Mutating a minibinder against a nucleoside triphosphate pyrophosphatase

The target is a nucleoside triphosphate pyrophosphatase from Bacillota, possibly one domain of it.

Target sequence: MALRIEERIVLASQSPSRKMLLEQAGVSLDVVVSGADETVPADFTPAQTVECLALRKAQAVEPLCPGRAIVAADSVVSIDGMIIGKPADDEAAKATLERLSGKTHRLYTGICLLVRGKTQVFHQMTEVTFYPLTREEIDEYVAMGESTGRAGGYGIEGVGVMLVREIAGDYPNIVGLPVAETLRRLREML

Starting binder sequence: MKKALASAPLKRVKDGEEVALLLQYEDGSFGVKEKENPDYVESANPFPDGDNVQVFVKRKDGSAELYQAPLEEVLAMIEEAEEALQ

Modelled complex:
């Protein structure tokens, strides 16, 4: 049984990290996005949030790519049972990292696979524990420009590895996509 | 099995096909009955999306769908259910 997917796949995401993860696994991609609304109810759980948004992204792209297999994803960070929004600027990024400092947070990625009108929607959760961070460390990290627009205000695949003491779960999930489970499930649909 | 007091038609967001019903039960909760699915979703969380209400349905087999109805139709359903309790 082959490990790789030979079919050229549509990635319904602008995320460079998701593109990188899929290409590293040998997948040929076309990136196609549509302006899907990212608003969800405040009472959705993190898992419901990312699954619903992944479905919306895949369905928005489907009409642009008839007959193509589509992978869409969405990621959020939660701590103390609440979703933390993506920081819009450096001050928000510093506040986010201060809140995560020395604690365990959860990173959820939701995935929608859409193949010939059939969907599969799932998520993964990875727990991430930070070292206690000094203000100097937080200021330095944010000044590097990795934080803005990222769930949790950090990227573990870059200098953000220095913030992380341990993880429980899938490492690529933190980067942006649980690529092994995603491709194994996609293979079953193709 | 909960008793449904009122319903509103749901259209599938992706193609506009009217293939499901939003149900409101006696306890005020919502469910979804899909025309081609013998099972129903007993607990749905409808949410506003502009002039519509959307409902995210995830089935036991991992497939999922988005449905919608006009907000005014959902409000009319809620009023009908309130009258049925009197």
């Amino acid at each position: 049984m082959a490990l790789r997917i030979e079919e050229r796949i549509v990635l319904a995401s602008q995320s460079p990290s998701r593109k990188m993860l899929l290409e590293q696994a040998g997948v040929s991609l076309d990136v196609v996005v549509s302006g899907a609304d990212e608003t969800v109810p405040a009472d959705f759980t993190p898992a419901q949030t990312v699954e619903c948004l992944a479905l919306r992204k895949a369905q928005a792209v489907e009409p642009l790519c008839p007959g193509r297999a589509i992978v869409a994803a969405d990621s959020v960070v939660s701590i103390d049972g609440m979703i933390i929004g993506k920081p819009a600027d450096d001050e928000a990024a510093k506040a986010t990292l201060e809140r995560l400092s020395g604690k365990t947070h959860r990173l959820y990625t939701g995935i929608c696979l859409l193949v010939r009108g059939k969907t599969q929607v799932f998520h993964q959760m990875t727990e991430v524990t930070f070292y206690p961070l000094t203000r100097e460390e937080i200021d330095e990290y944010v000044a590097m420009g990795e934080s803005t627009g990222r769930a949790g205000g950090y990227g573990i695949e870059g200098v953000g590895v220095m913030l992380v003491r341990e993880i429980a779960g899938d490492y690529p999930n933190i980067v942006g996509l649980p690529v092994a489970e995603t491709l194994r499930r996609l293979r079953e649909m193709l | 099995m909960k008793k449904a007091l009122a319903s509103a038609p749901l259209k599938r967001v992706k193609d506009g096909e009217e293939v499901a019903l939003l149900l409101q039960y006696e306890d005020g909760s919502f469910g979804v009955k899909e025309k081609e699915n013998p099972d129903y979703v007993e607990s749905a969380n409808p949410f506003p999306d502009g002039d519509n209400v959307q409902v995210f349905v995830k089935r036991k087999d991992g497939s999922a769908e988005l449905y919608q109805a006009p907000l005014e139709e959902v409000l009319a359903m809620i009023e009908e259910a309130e009258e049925a309790l009197q």

All structures here, and all gains or losses in binding, are computed rather than measured.

The first trial makes p.Phe56His in the starting binder, our initial template. Phe56, on strand 5, nestles among target Phe44, Glu51, Cys52 and Leu55. The variant ranks far worse. It has no reliable predicted binding mode, probably because the smaller, polar imidazole suits this largely hydrophobic patch poorly.

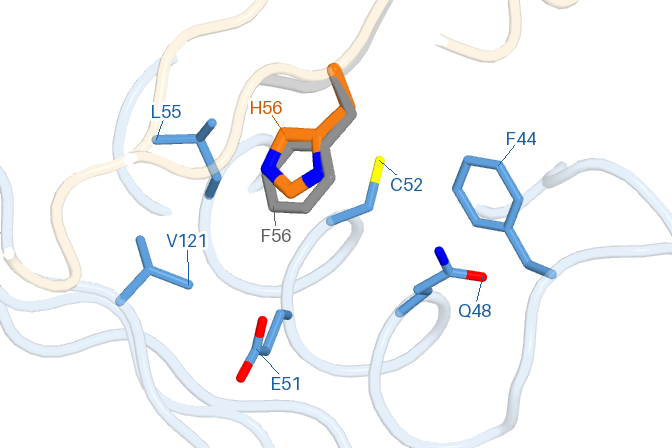
The p.Phe56His variant laid onto the template's pose, with the old side chain gray, the new one orange, and target residues including Phe44, Cys52 and Leu55 blue. In every panel, a dashed line is a polar contact in that particular model; some don't hold up in repeat predictions, and the text doesn't count them.

Trial 2 tries p.Phe56Trp at the same patch, along with p.Glu65Asp on strand 6, where the glutamate hydrogen-bonds to target Gln59. This too ranks far worse, and cannot be placed with confidence. The indole may be too bulky, though the trial does not separate the two mutations.

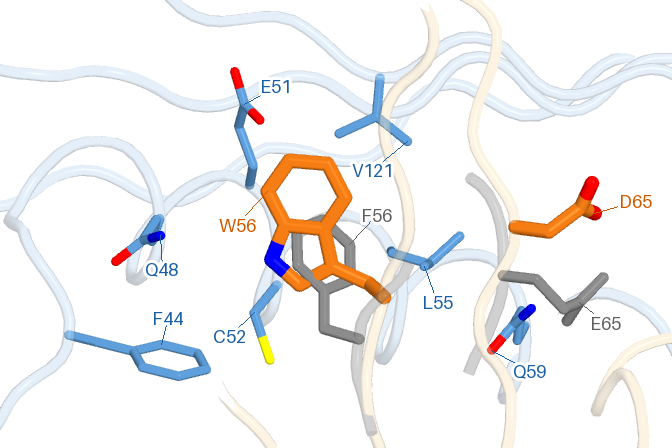
Mutations p.Phe56Trp and p.Glu65Asp, with target residues including Phe44, Leu55 and Gln59.

Trial 3 combines p.Asp49Arg and p.Gln54Arg. Binder Asp49, on strand 4, forms a salt bridge with target Arg56 but lies near the target's acidic Asp37; binder Gln54, on strand 5, hydrogen-bonds to the same arginine. The pair ranks worse. Binder Arg49 now pairs with target Asp37, but both new arginines sit near target Arg56, and that repulsion plausibly outweighs the gain. Binder Leu66 also loses touch with target Leu55.

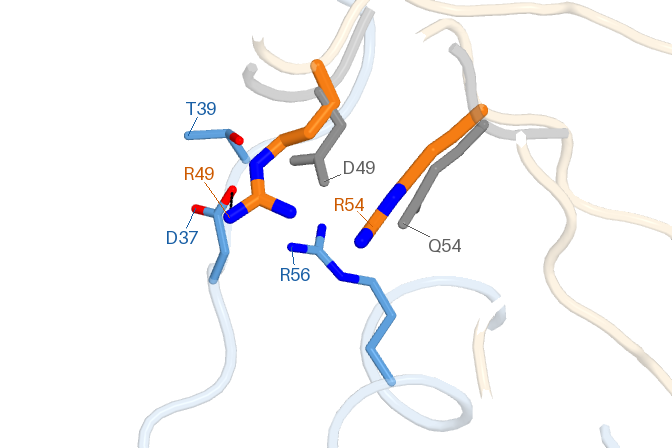
Mutations p.Asp49Arg and p.Gln54Arg beside target Asp37, Thr39 and Arg56.

In trial 4, p.Gln54Asn shortens the amide that bonds to target Arg56. The ranking is essentially unchanged, and the template stays. The asparagine scarcely reaches the arginine, but new contacts may compensate: binder Asn45 hydrogen-bonds to target Gln48, and binder Phe47 meets target Cys52.

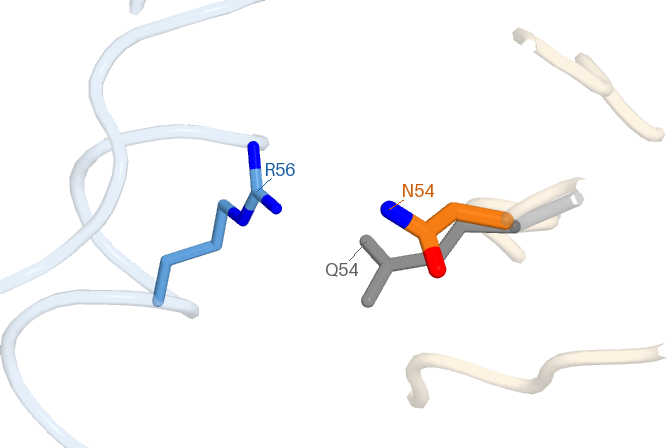
Mutation p.Gln54Asn with target Arg56.

Trial 5 makes p.Glu73Asp on binder helix 1, at a residue with no lasting target contact. It ranks about the same and is not kept. The aspartate makes no steady contact either, and preserves the charge, so presumably little changes.

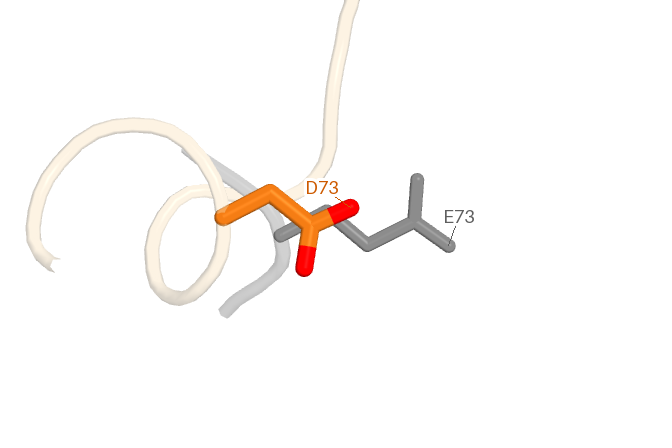
Mutation p.Glu73Asp, with no target residue near enough to draw.

Trial 6 pairs p.Phe56Met, at the hydrophobic patch, with p.Lys58Arg further along strand 5. The lysine lies against target Glu51, forms a salt bridge with it, and hydrogen-bonds to the backbone of target Val121. The result ranks far worse, with no dependable model of the complex. Since arginine keeps the charge, I suspect the lost ring, but either mutation could contribute.

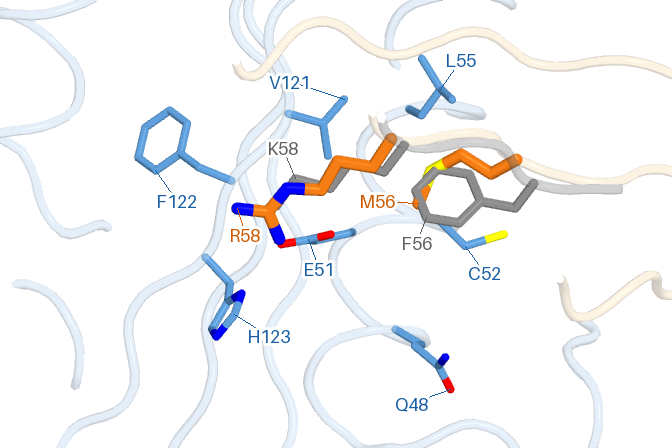
Mutations p.Phe56Met and p.Lys58Arg amid target residues including Glu51, Leu55 and Val121.

Trial 7 is p.Ala64Pro on strand 6. The alanine rests on target Val121, and its backbone hydrogen-bonds to target Thr119. Proline ranks far worse, leaving the binder's placement uncertain. With no amide hydrogen and a constrained backbone, it probably disrupts the way this strand lies along the target's.

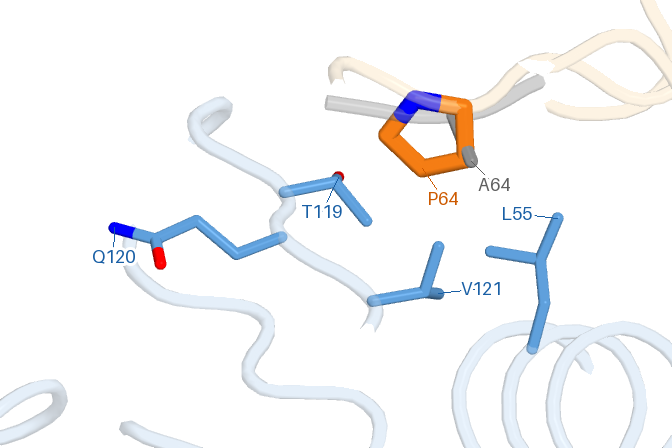
Mutation p.Ala64Pro with target Leu55, Thr119, Gln120 and Val121.

Trial 8 brings together p.Asp49Asn, at the aspartate near target Asp37 and Arg56, and p.Leu75Glu, at a helix 1 residue with no persistent target contact. The design ranks better, and both mutations enter the template. Binder Asn49 gives up the salt bridge but hydrogen-bonds to target Asp37, while binder Glu75 stays out of the interface. Elsewhere, binder Lys14 gains contact with target Gln59, and binder Leu66 loses it with target Leu55. Replacing a repulsion with a hydrogen bond is an appealing explanation, but neither mutation is tested alone.

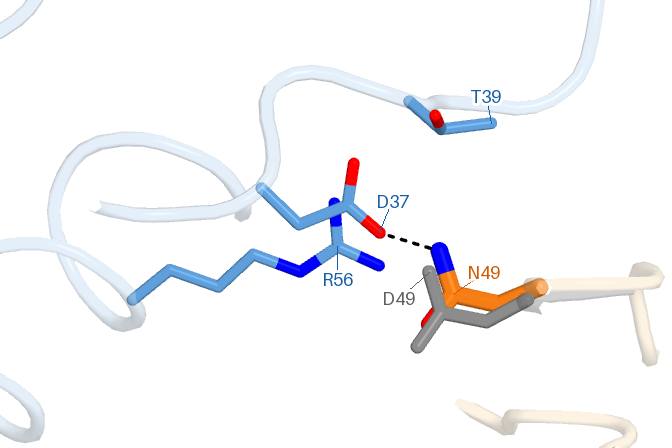
Mutation p.Asp49Asn beside target Asp37, Thr39 and Arg56.

In trial 9, p.Ala8Val alters a strand 1 residue that has no regular contact with the target. It ranks better and is carried forward. The valine has no such contact either, so the effect is presumably indirect, and its cause is unclear. Binder Asn45 now touches target Phe44 and hydrogen-bonds to target Gln48. Binder Lys58 settles against target Val121, giving up its hydrogen bond to that backbone and its packing with target Glu51, though the salt bridge remains.

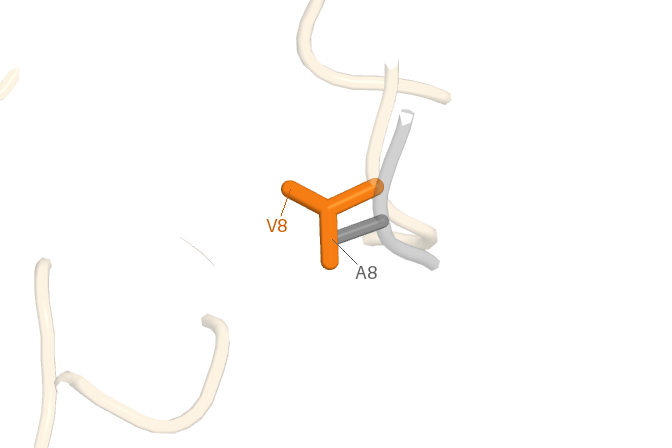
Mutation p.Ala8Val, with no target residue within drawing range.

Trial 10 makes p.Leu66Val on strand 6. In the current template, this leucine leans on both Leu55 and Arg56 of the target helix. The variant ranks far worse. Valine still reaches target Leu55 but not Arg56, suggesting that it is too short for the position. Binder Lys58 also trades its packing with target Val121 for the earlier backbone hydrogen bond.

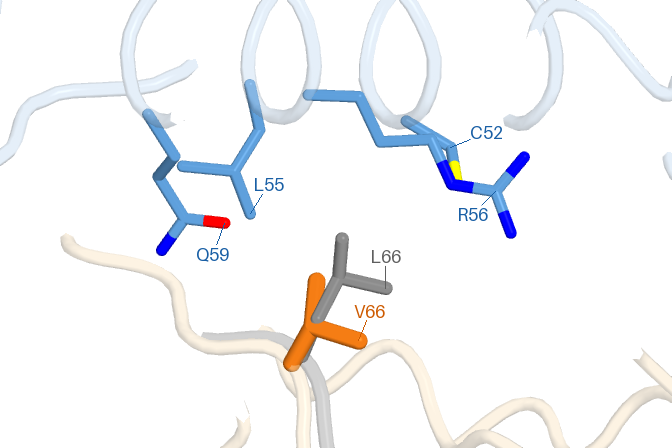
Mutation p.Leu66Val facing target Cys52, Leu55, Arg56 and Gln59.

Trial 11, p.Lys58Pro, replaces the lysine that pairs with target Glu51 and touches target Val121. It ranks far worse, and no trustworthy binding mode emerges. Proline cannot make the salt bridge and may also distort strand 5 near binder Phe56.

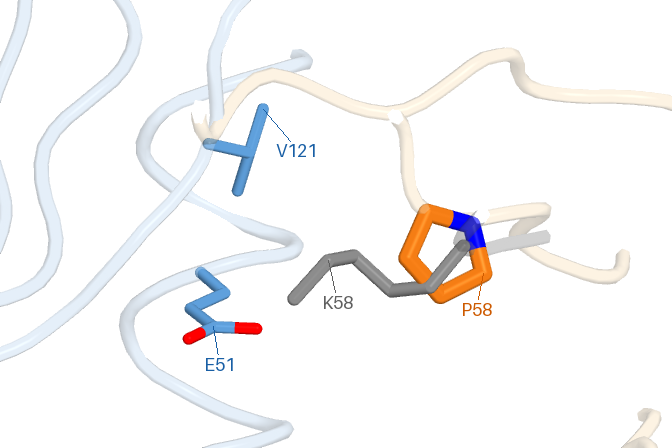
The p.Lys58Pro variant laid onto the template's pose, with target Glu51 and Val121.

Trial 12 combines p.Glu65Asp and p.Leu66Glu, changing the hydrogen-bond partner of target Gln59 and the leucine over target Leu55 and Arg56. It ranks about level with the template, which is retained. Binder Asp65 keeps the hydrogen bond, and binder Glu66 lies along target Arg56 and forms a salt bridge with it. That pairing may offset the loss of the leucine's packing and of the contacts that binder Phe47 and Gln54 made with the arginine. Tolerance of the aspartate here also points to tryptophan as the likelier problem in trial 2.

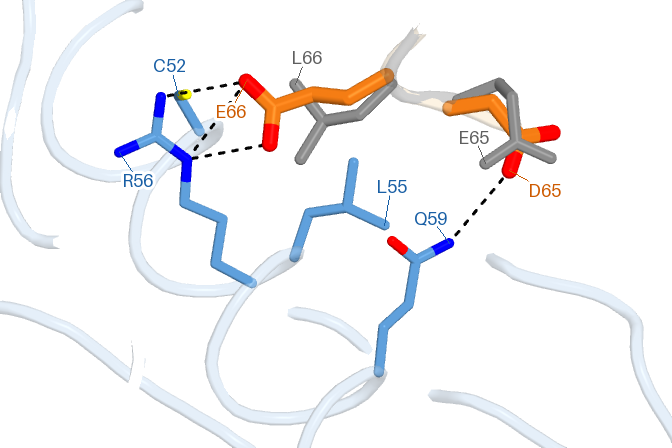
Mutations p.Leu66Glu and p.Glu65Asp with target Cys52, Leu55, Arg56 and Gln59.

In trial 13, p.Phe56Glu replaces the ring seated among target Phe44, Glu51, Cys52 and Leu55. The design ranks far worse and has no well-defined placement. Burying a carboxylate in this patch, next to another glutamate, is likely to be costly.

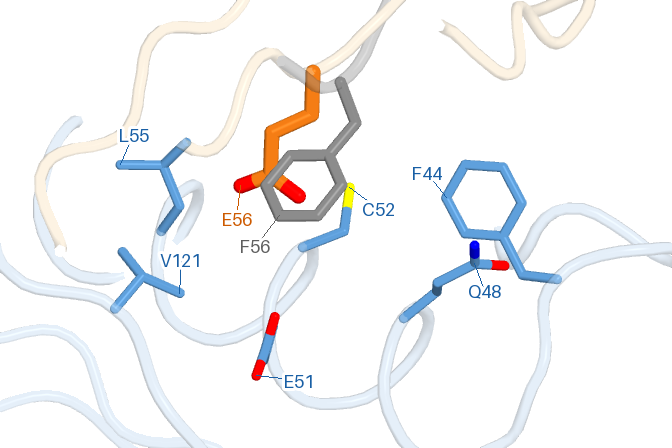
The p.Phe56Glu variant laid onto the template's pose, with target residues including Phe44, Glu51 and Leu55.

Trial 14 makes p.Phe56Met alone, against those same target residues. It also ranks far worse, without a credible complex, so this mutation could have been enough to sink trial 6. Hydrophobicity alone seems insufficient; the patch apparently needs the flat, rigid shape of a phenyl ring.

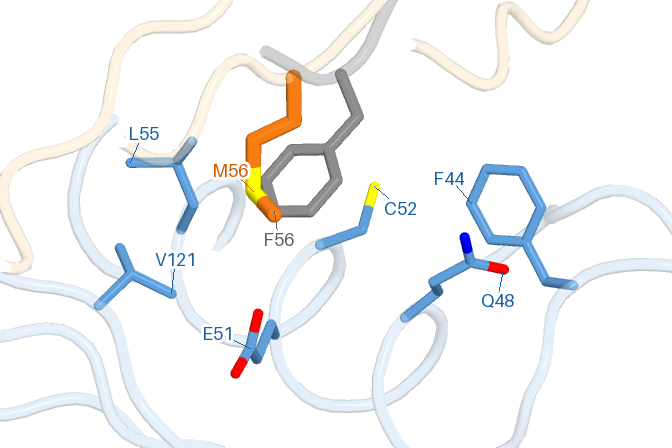
Mutation p.Phe56Met among target residues including Phe44, Cys52 and Leu55.

Trial 15 joins p.Gly62Gln and p.Leu66Lys on strand 6. The glycine shares a main-chain hydrogen bond with target Val121, and the leucine covers target Leu55 and Arg56. Together the mutations rank far worse, and the binder cannot be positioned reliably. Glutamine might disturb the strand pairing, or lysine might repel the arginine; the trial cannot distinguish these.

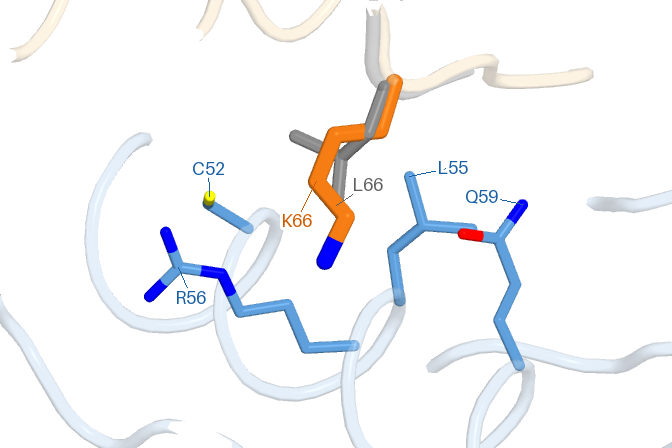
Mutation p.Leu66Lys, with the variant laid onto the template's pose, near target Cys52, Leu55, Arg56 and Gln59.

Trial 16 makes p.Gln54Glu, at the glutamine that hydrogen-bonds to target Arg56. It ranks better and becomes the template. The glutamate has the same reach and forms a salt bridge with the arginine, which seems to outweigh its proximity to target Asp37. Binder Lys14 adds a salt bridge to target Glu62 and binder Asn49 nestles against target Thr39, while binder Phe47 loses contact with target Arg56.

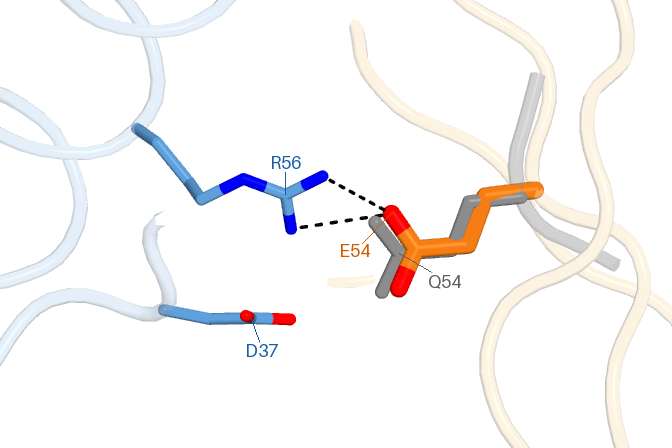
Mutation p.Gln54Glu with target Asp37 and Arg56.

The best design overall carries p.Ala8Val, p.Asp49Asn, p.Gln54Glu and p.Leu75Glu. It ranks far better than the start, and its interface is predicted with confidence.

Final binder sequence: MKKALASVPLKRVKDGEEVALLLQYEDGSFGVKEKENPDYVESANPFPNGDNVEVFVKRKDGSAELYQAPLEEVEAMIEEAEEALQ

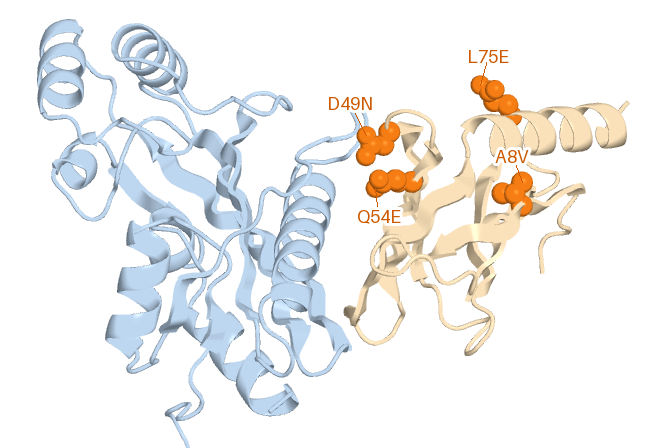
The whole final complex, with the target pale blue, the binder pale orange, and side chains that differ from the start as orange spheres.

The predictions favor a binder anchored by phenylalanine at position 56, against target Phe44, Glu51, Cys52 and Leu55; every variant lacking it ranks far worse. Binder Phe47, never mutated, extends this packing to target Pro41. They also favor an undisturbed backbone at binder Asp61, Gly62 and Ala64, running along target Thr119 to Val121, with binder Lys58 pairing with target Glu51. Avoid proline at binder positions 58 and 64.

Around target Arg56, the predictions favor glutamate at binder position 54 and a side chain at 66 long enough to reach the arginine: leucine, or perhaps glutamate, but not valine. Added positive charge nearby appears unfavorable, although it is tested only in paired mutations. Either acidic residue at binder position 65 can hydrogen-bond to target Gln59, and a neutral amide at binder position 49 seems to suit target Asp37 and Thr39. Valine at binder position 8 is favored too, for reasons the contacts do not reveal.